Single edits to a minibinder against a Tautonia FeoA family protein

The target was a FeoA family protein from Tautonia, one of a group of small proteins associated with bacterial ferrous iron uptake. Its sequence was: MSRRLSELSLGESATVTQVDATGDVGMRALEMGVIPGTVVKLVAIAPLGDPLVFELRGYRLSLRRSEAAAIEVASLV

The site combined a helix face with an exposed strand edge. The starting binder, 82 residues long, was: MSKEEKEKLFDELYKEYLNIFSELIKENPEINDINYIEIELKNGKIYKPPIVFEKYSEKSKEKYKKEREILKKILELLEELQ

Folding the sequences together gives this model.
Amino acid sequence: MSRRLSELSLGESATVTQVDATGDVGMRALEMGVIPGTVVKLVAIAPLGDPLVFELRGYRLSLRRSEAAAIEVASLV
Amino acid sequence: MSKEEKEKLFDELYKEYLNIFSELIKENPEINDINYIEIELKNGKIYKPPIVFEKYSEKSKEKYKKEREILKKILELLEELQ
Repeated sequence: MSRRLSELSLGESATVTQVDATGDVGMRALEMGVIPGTVVKLVAIAPLGDPLVFELRGYRLSLRRSEAAAIEVASLV
Repeated sequence: MSKEEKEKLFDELYKEYLNIFSELIKENPEINDINYIEIELKNGKIYKPPIVFEKYSEKSKEKYKKEREILKKILELLEELQ
């Protein structure tokens, strides 16, 4: 079942499955190492509910829900 | 390169990144959505490179190319320092 990175719960990890590189968000994400196989964890949600803070590859990245929605993931079992 | 030399290079690349990012934002005043990466090295130093997902104008094409190259080097060096 495909999910969007924006759909993770706080503390949940998932593996990136697909990034649409034709869009600005997708291209930029790939350049930062957000590629298929990357494990990403939602570690914080800003007080107003946006942006979301993800931990991956030794760094944290803030994404708005609309930006995170461009990244497909699969939940870890 | 030694660990200390890599840490110094990381610092230099970060400074260069901030300079080019500042120029890109000045050239593109309509951009108002700035995101951040947060990096903490084992030596305790914290870096917060700003990034944008919005497209820069065509006039900034070469500076954007340089911004991408520097960020790539920073992230590669981060993996080496982990």

On the target, the helix supplied Asp24, Val25, Arg28, Glu31 and Met32, while the strand ran from Tyr59 to Leu63, flanked by Arg57, Gly58, Arg64 and Glu67. All structures and outcomes here were computed, and none was tested experimentally. Each round made one edit to the running best, and only improvements were carried forward.

Round 1 tried N35W at a binder loop asparagine that hydrogen-bonded to target Glu67 and the backbone of Ser62. The variant was a poorer predicted binder and could not be placed reliably on the target. Tryptophan was probably too bulky to reproduce those polar contacts.

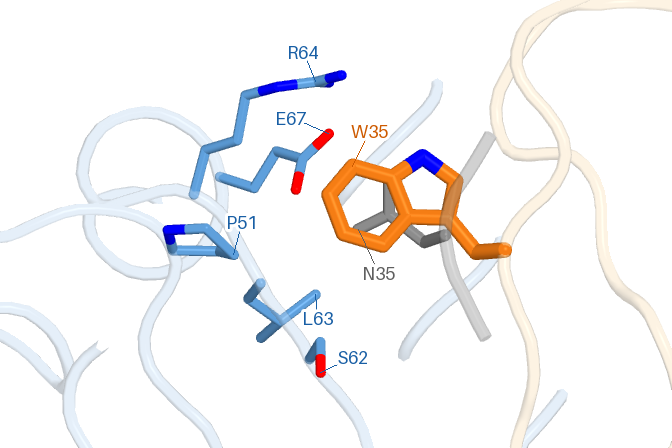
N35W near target Pro51, Ser62, Leu63, Arg64 and Glu67, with the old side chain gray, the new one orange and target residues blue. In every panel, a dashed line is a polar contact in that particular model; some don't hold up in repeat predictions, and the text doesn't count them.

In round 2, K55S replaced a loop lysine that lay against target Asp24 and formed a salt bridge with it. Predicted binding was essentially unchanged. Serine hydrogen-bonded to the same aspartate, which may have compensated for the lost charge pair.

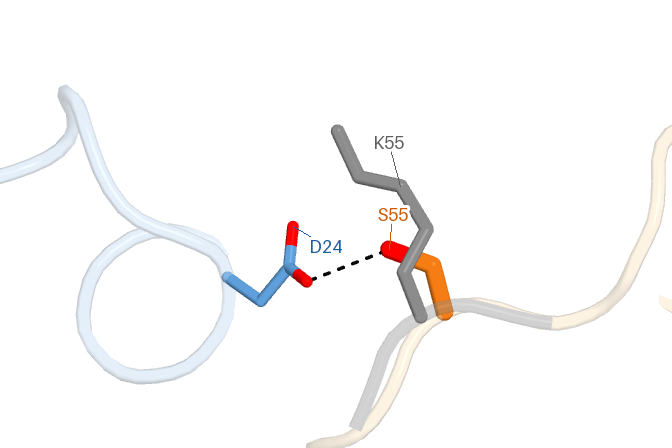
K55S beside target Asp24.

Round 3 introduced L78F in the binder's second helix, where leucine rested on target Tyr59. This gave a better predicted binder, which became the running best. Phenylalanine reached both Gly58 and Tyr59, suggesting that its flat ring covered the patch more fully. Elsewhere, the backbone of binder Tyr36 gained a hydrogen bond to target Ser62, while binder Asn35 lost its bond to that residue's backbone.

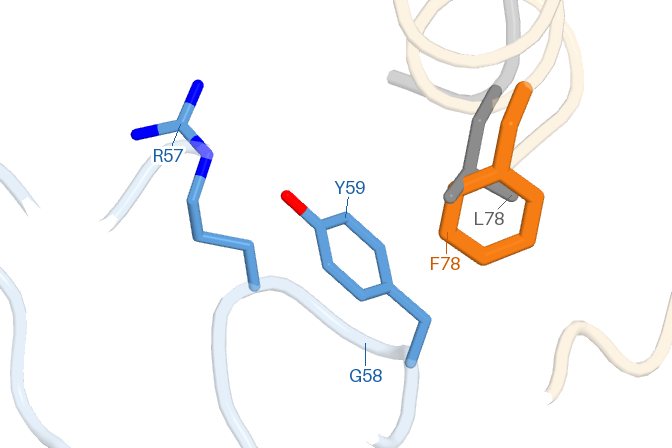
L78F with target Arg57, Gly58 and Tyr59.

Round 4 made Q82N at the binder's C-terminus, where glutamine hydrogen-bonded to the backbone of target Arg57. The variant was a comparable predicted binder. The shorter asparagine held no persistent contact, so the terminal bond apparently contributed little.

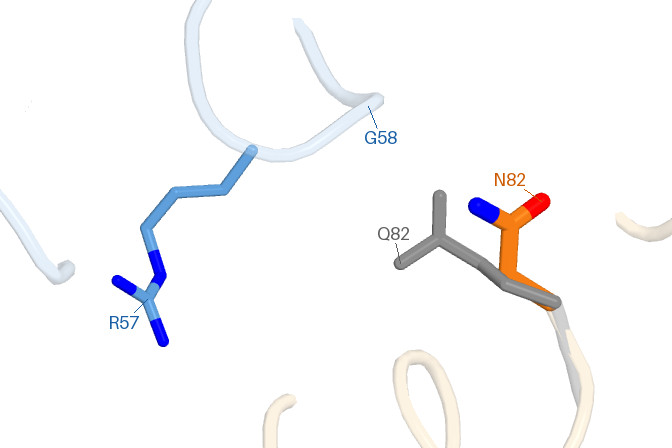
Q82N with target Arg57 and Gly58.

In round 5, F78W replaced the phenylalanine lying over target Gly58 and Tyr59. The result was a far poorer predicted binder, with no dependable binding arrangement. The larger indole may have exceeded the space available.

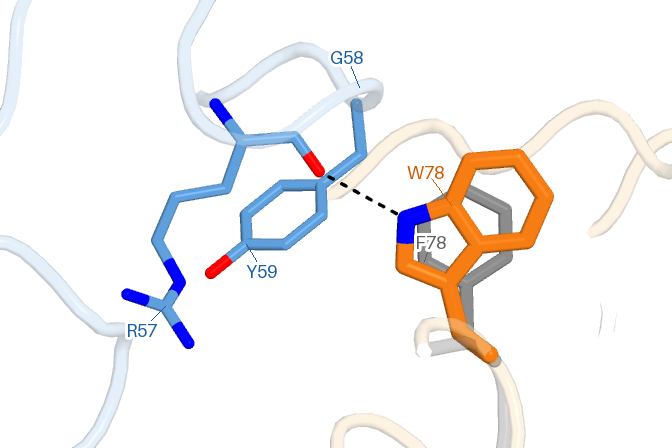
F78W near target Arg57, Gly58 and Tyr59.

Round 6 tried V52W at a loop valine whose backbone hydrogen-bonded to target Arg28. A far poorer predicted binder resulted, and its position on the target was uncertain. Because the original contact used the main chain, the bulky side chain may have acted indirectly by distorting the loop.

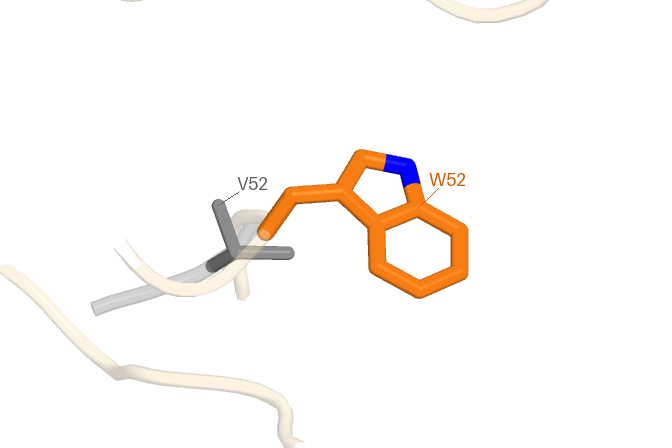
V52W laid onto the earlier design's pose, with no target residue close enough to draw.

In round 7, F53H changed a loop phenylalanine nestled among target Val25, Arg28, Leu63 and Glu67. This was a far poorer predicted binder. Histidine still touched Leu63 and Glu67 and hydrogen-bonded to the latter, but lost Val25 and Arg28. Binder Asn35 also lost its bond to Glu67. The new polar contact was probably a weak substitute for broad nonpolar packing.

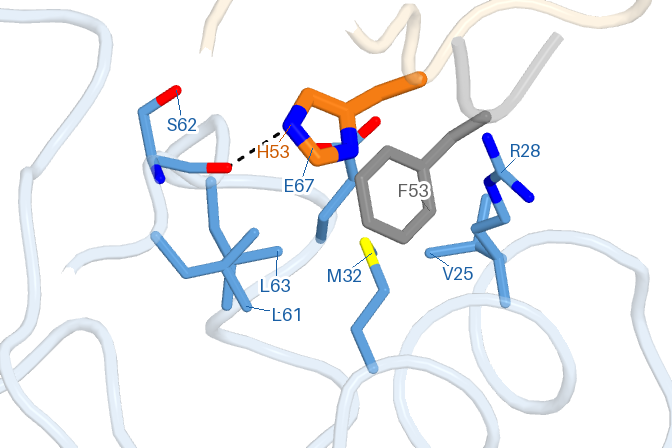
F53H among target Val25, Arg28, Met32, Leu61, Ser62, Leu63 and Glu67.

Round 8 applied F78H to the helical phenylalanine contacting target Gly58 and Tyr59. The variant was a far poorer predicted binder, and no reliable complex emerged. Together with leucine and tryptophan, histidine suggested that this position depended on hydrophobicity and size, with an aromatic ring alone being insufficient.

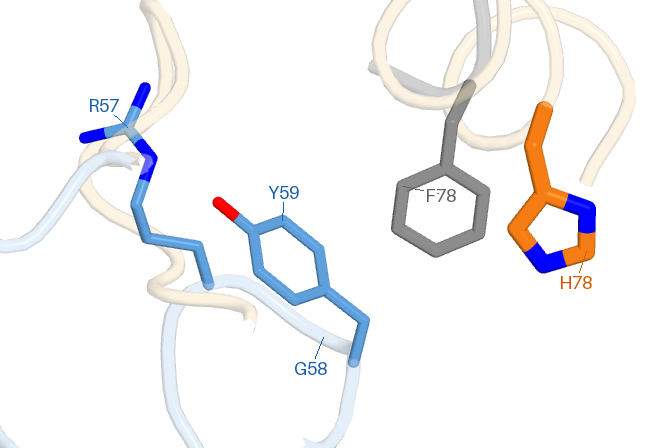
F78H laid onto the earlier design's pose, with target Arg57, Gly58 and Tyr59.

Round 9 made Y36S in the binder's first strand, where tyrosine hydrogen-bonded through its backbone to target Ser62. Predicted binding stayed about level. Serine preserved the main-chain pairing, though not the additional bond, and binder Asn35 regained its bond to the Ser62 backbone. Strand pairing here seemed not to require the ring.

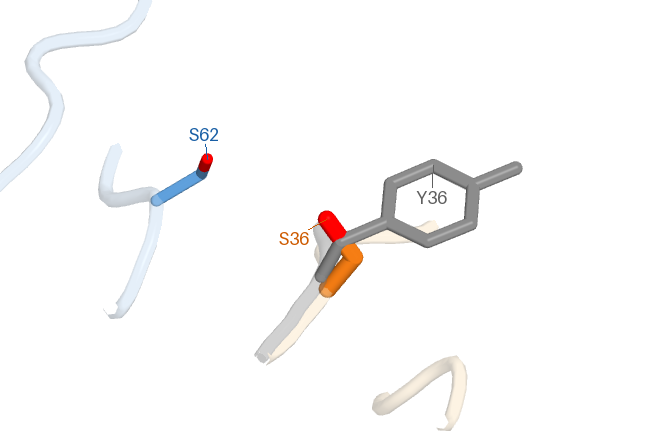
Y36S beside target Ser62.

In round 10, I51V shortened a loop isoleucine that touched target Met32. The design was a far better predicted binder and became the running best. Valine still touched Met32, while binder Asn35 gained a hydrogen bond to target Ser62 and binder Asp33 no longer sat near the like charge of target Glu67. The smaller residue may have let the interface settle, although these contacts did not fully explain so large a gain.

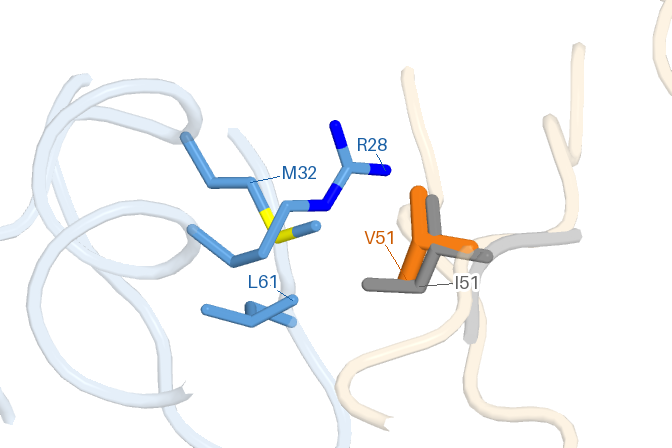
I51V with target Arg28, Met32 and Leu61.

Round 11 tried K61R at a second-helix lysine with no lasting target contact. It produced neither a better nor a poorer predicted binder. Arginine also stayed clear of the target, consistent with a neutral, charge-preserving swap outside the interface.

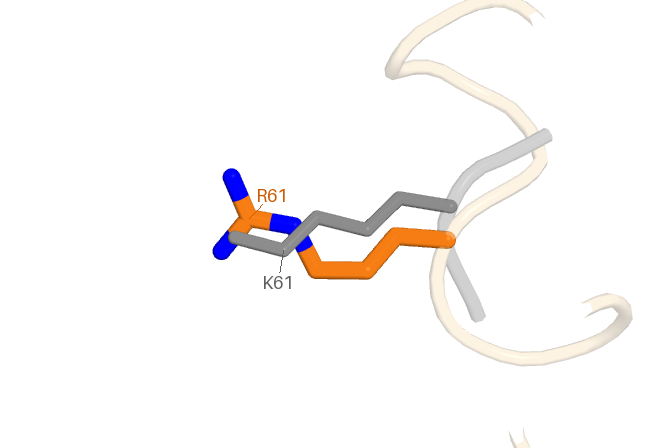
K61R, with no target residue near enough to draw.

In round 12, Y14F removed the hydroxyl from a first-helix tyrosine that did not engage the target. Predicted binding was much the same. Phenylalanine made no regular contact either, and the hydroxyl appeared dispensable.

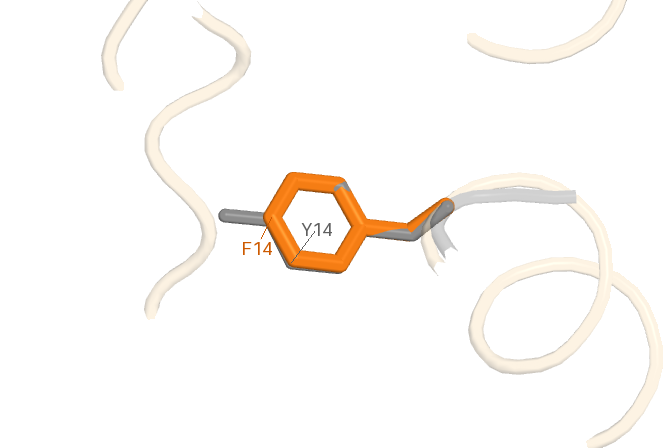
Y14F, with no target residue within drawing range.

Round 13 introduced D33N at a loop aspartate that lay against target Arg64 in a salt bridge. The outcome was a similar predicted binder. Asparagine remained against Arg64 and hydrogen-bonded to it, implying that the negative charge was unnecessary.

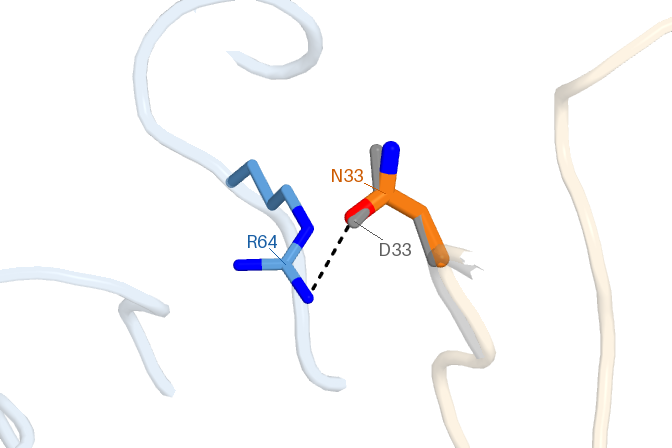
D33N beside target Arg64.

Round 14 made D33V at the same aspartate, still paired with target Arg64. This yielded a better predicted binder, the new running best. Valine itself had no stable target contact, but Arg64 now met the backbone of binder Asn32 and lay against binder Ile34. Binder Asn35 exchanged its earlier contacts with target Ser62 for a bond to that residue's backbone. Releasing Arg64, which both aspartate and asparagine had held, may have allowed a better loop arrangement.

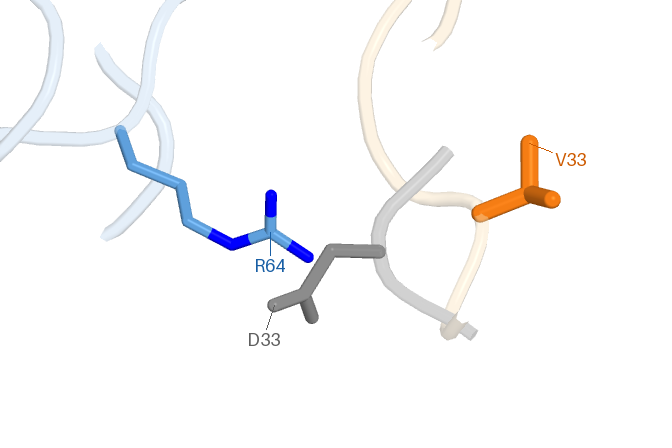
D33V beside target Arg64.

In round 15, R68D reversed the charge of a second-helix arginine that formed a salt bridge with target Glu31. The variant was a poorer predicted binder. Aspartate sat against Glu31, probably turning attraction into repulsion. The loop contacts acquired in round 14 also disappeared.

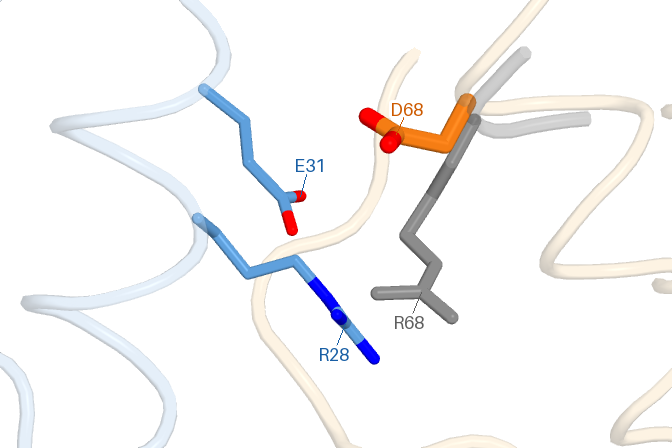
R68D with target Arg28 and Glu31.

Round 16 tried E54Q at a loop glutamate lacking any consistent target contact. Predicted binding hardly moved. Glutamine only grazed target Arg64, suggesting that charge mattered little at this position.

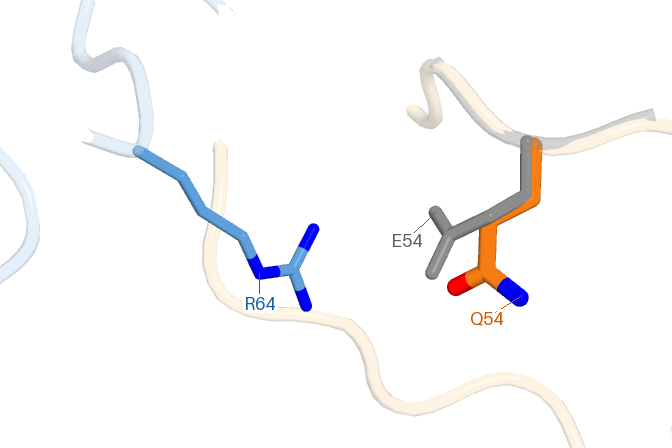
E54Q near target Arg64.

In round 17, K55L replaced the loop lysine, which by then rested on target Asp24 without a salt bridge. A poorer predicted binder resulted. Leucine still touched Asp24, but the loop contacts from round 14 were lost. Since serine had been tolerated in the starting design, a polar neighbor probably suited the aspartate better than a hydrocarbon.

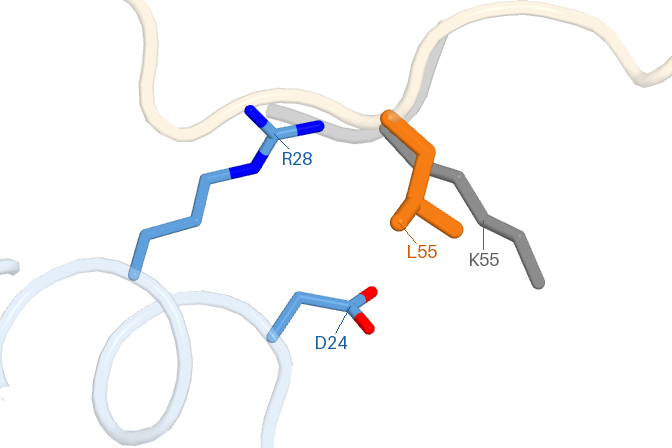
K55L with target Asp24 and Arg28.

Round 18 applied E54W to the loop glutamate that had no regular partner on the target. This was a poorer predicted binder. Tryptophan found no partner either, and the round 14 contacts of binder Asn32, Ile34 and Asn35 again disappeared. Direct contacts did not explain the result, though the tolerance of glutamine pointed to an indirect effect of bulk.

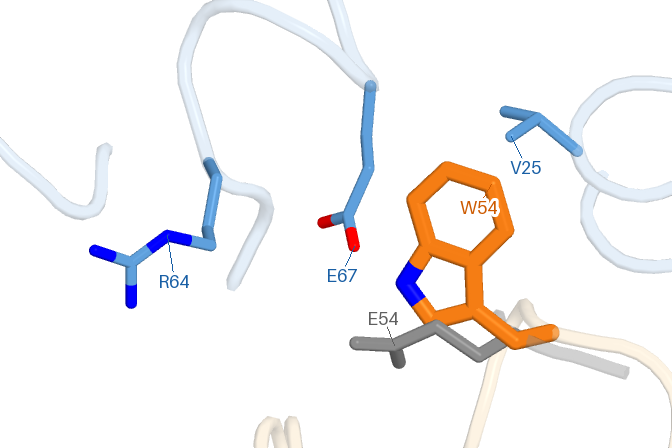
E54W near target Val25, Arg64 and Glu67.

The overall best design, D33V/I51V/L78F, was a far better predicted binder than the start and had a confidently modelled interface. Its sequence was: MSKEEKEKLFDELYKEYLNIFSELIKENPEINVINYIEIELKNGKIYKPPVVFEKYSEKSKEKYKKEREILKKILELFEELQ

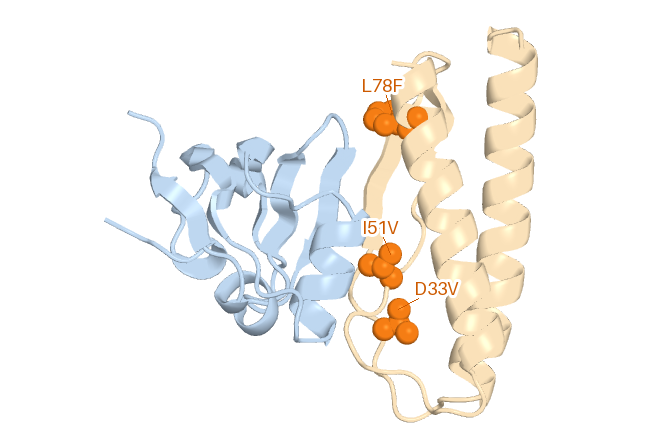
The whole final complex, with the target pale blue, the binder pale orange and side chains differing from the start as orange spheres.

The predictions favored a binder that paired with the target's strand edge and covered the nonpolar surface beside it. Binder Tyr36 and Glu38 paired through their backbones with target Ser62 and Arg60. Binder Phe53 bridged target Val25, Arg28, Ala29, Met32, Leu63 and Glu67, where a nonpolar ring fared far better than histidine. Binder Ile37, Val51, Leu71 and Leu75 surrounded target Met32, with valine preferred to isoleucine at position 51. Over target Gly58 and Tyr59, phenylalanine was the best residue tried at binder position 78.

Around this core, the predictions favored a compact hydrogen-bonding residue at binder position 35, valine over aspartate or asparagine at 33, a polar residue at 55, and a positive charge at 68 facing target Glu31. Binder Glu67 and Glu79 formed salt bridges with target Arg28 and Arg57, although no edit tested them. The choices to avoid for predicted binding were tryptophan at binder positions 35, 52, 54 and 78, histidine in place of Phe53 or Phe78, leucine beside target Asp24, and a negative charge opposite target Glu31.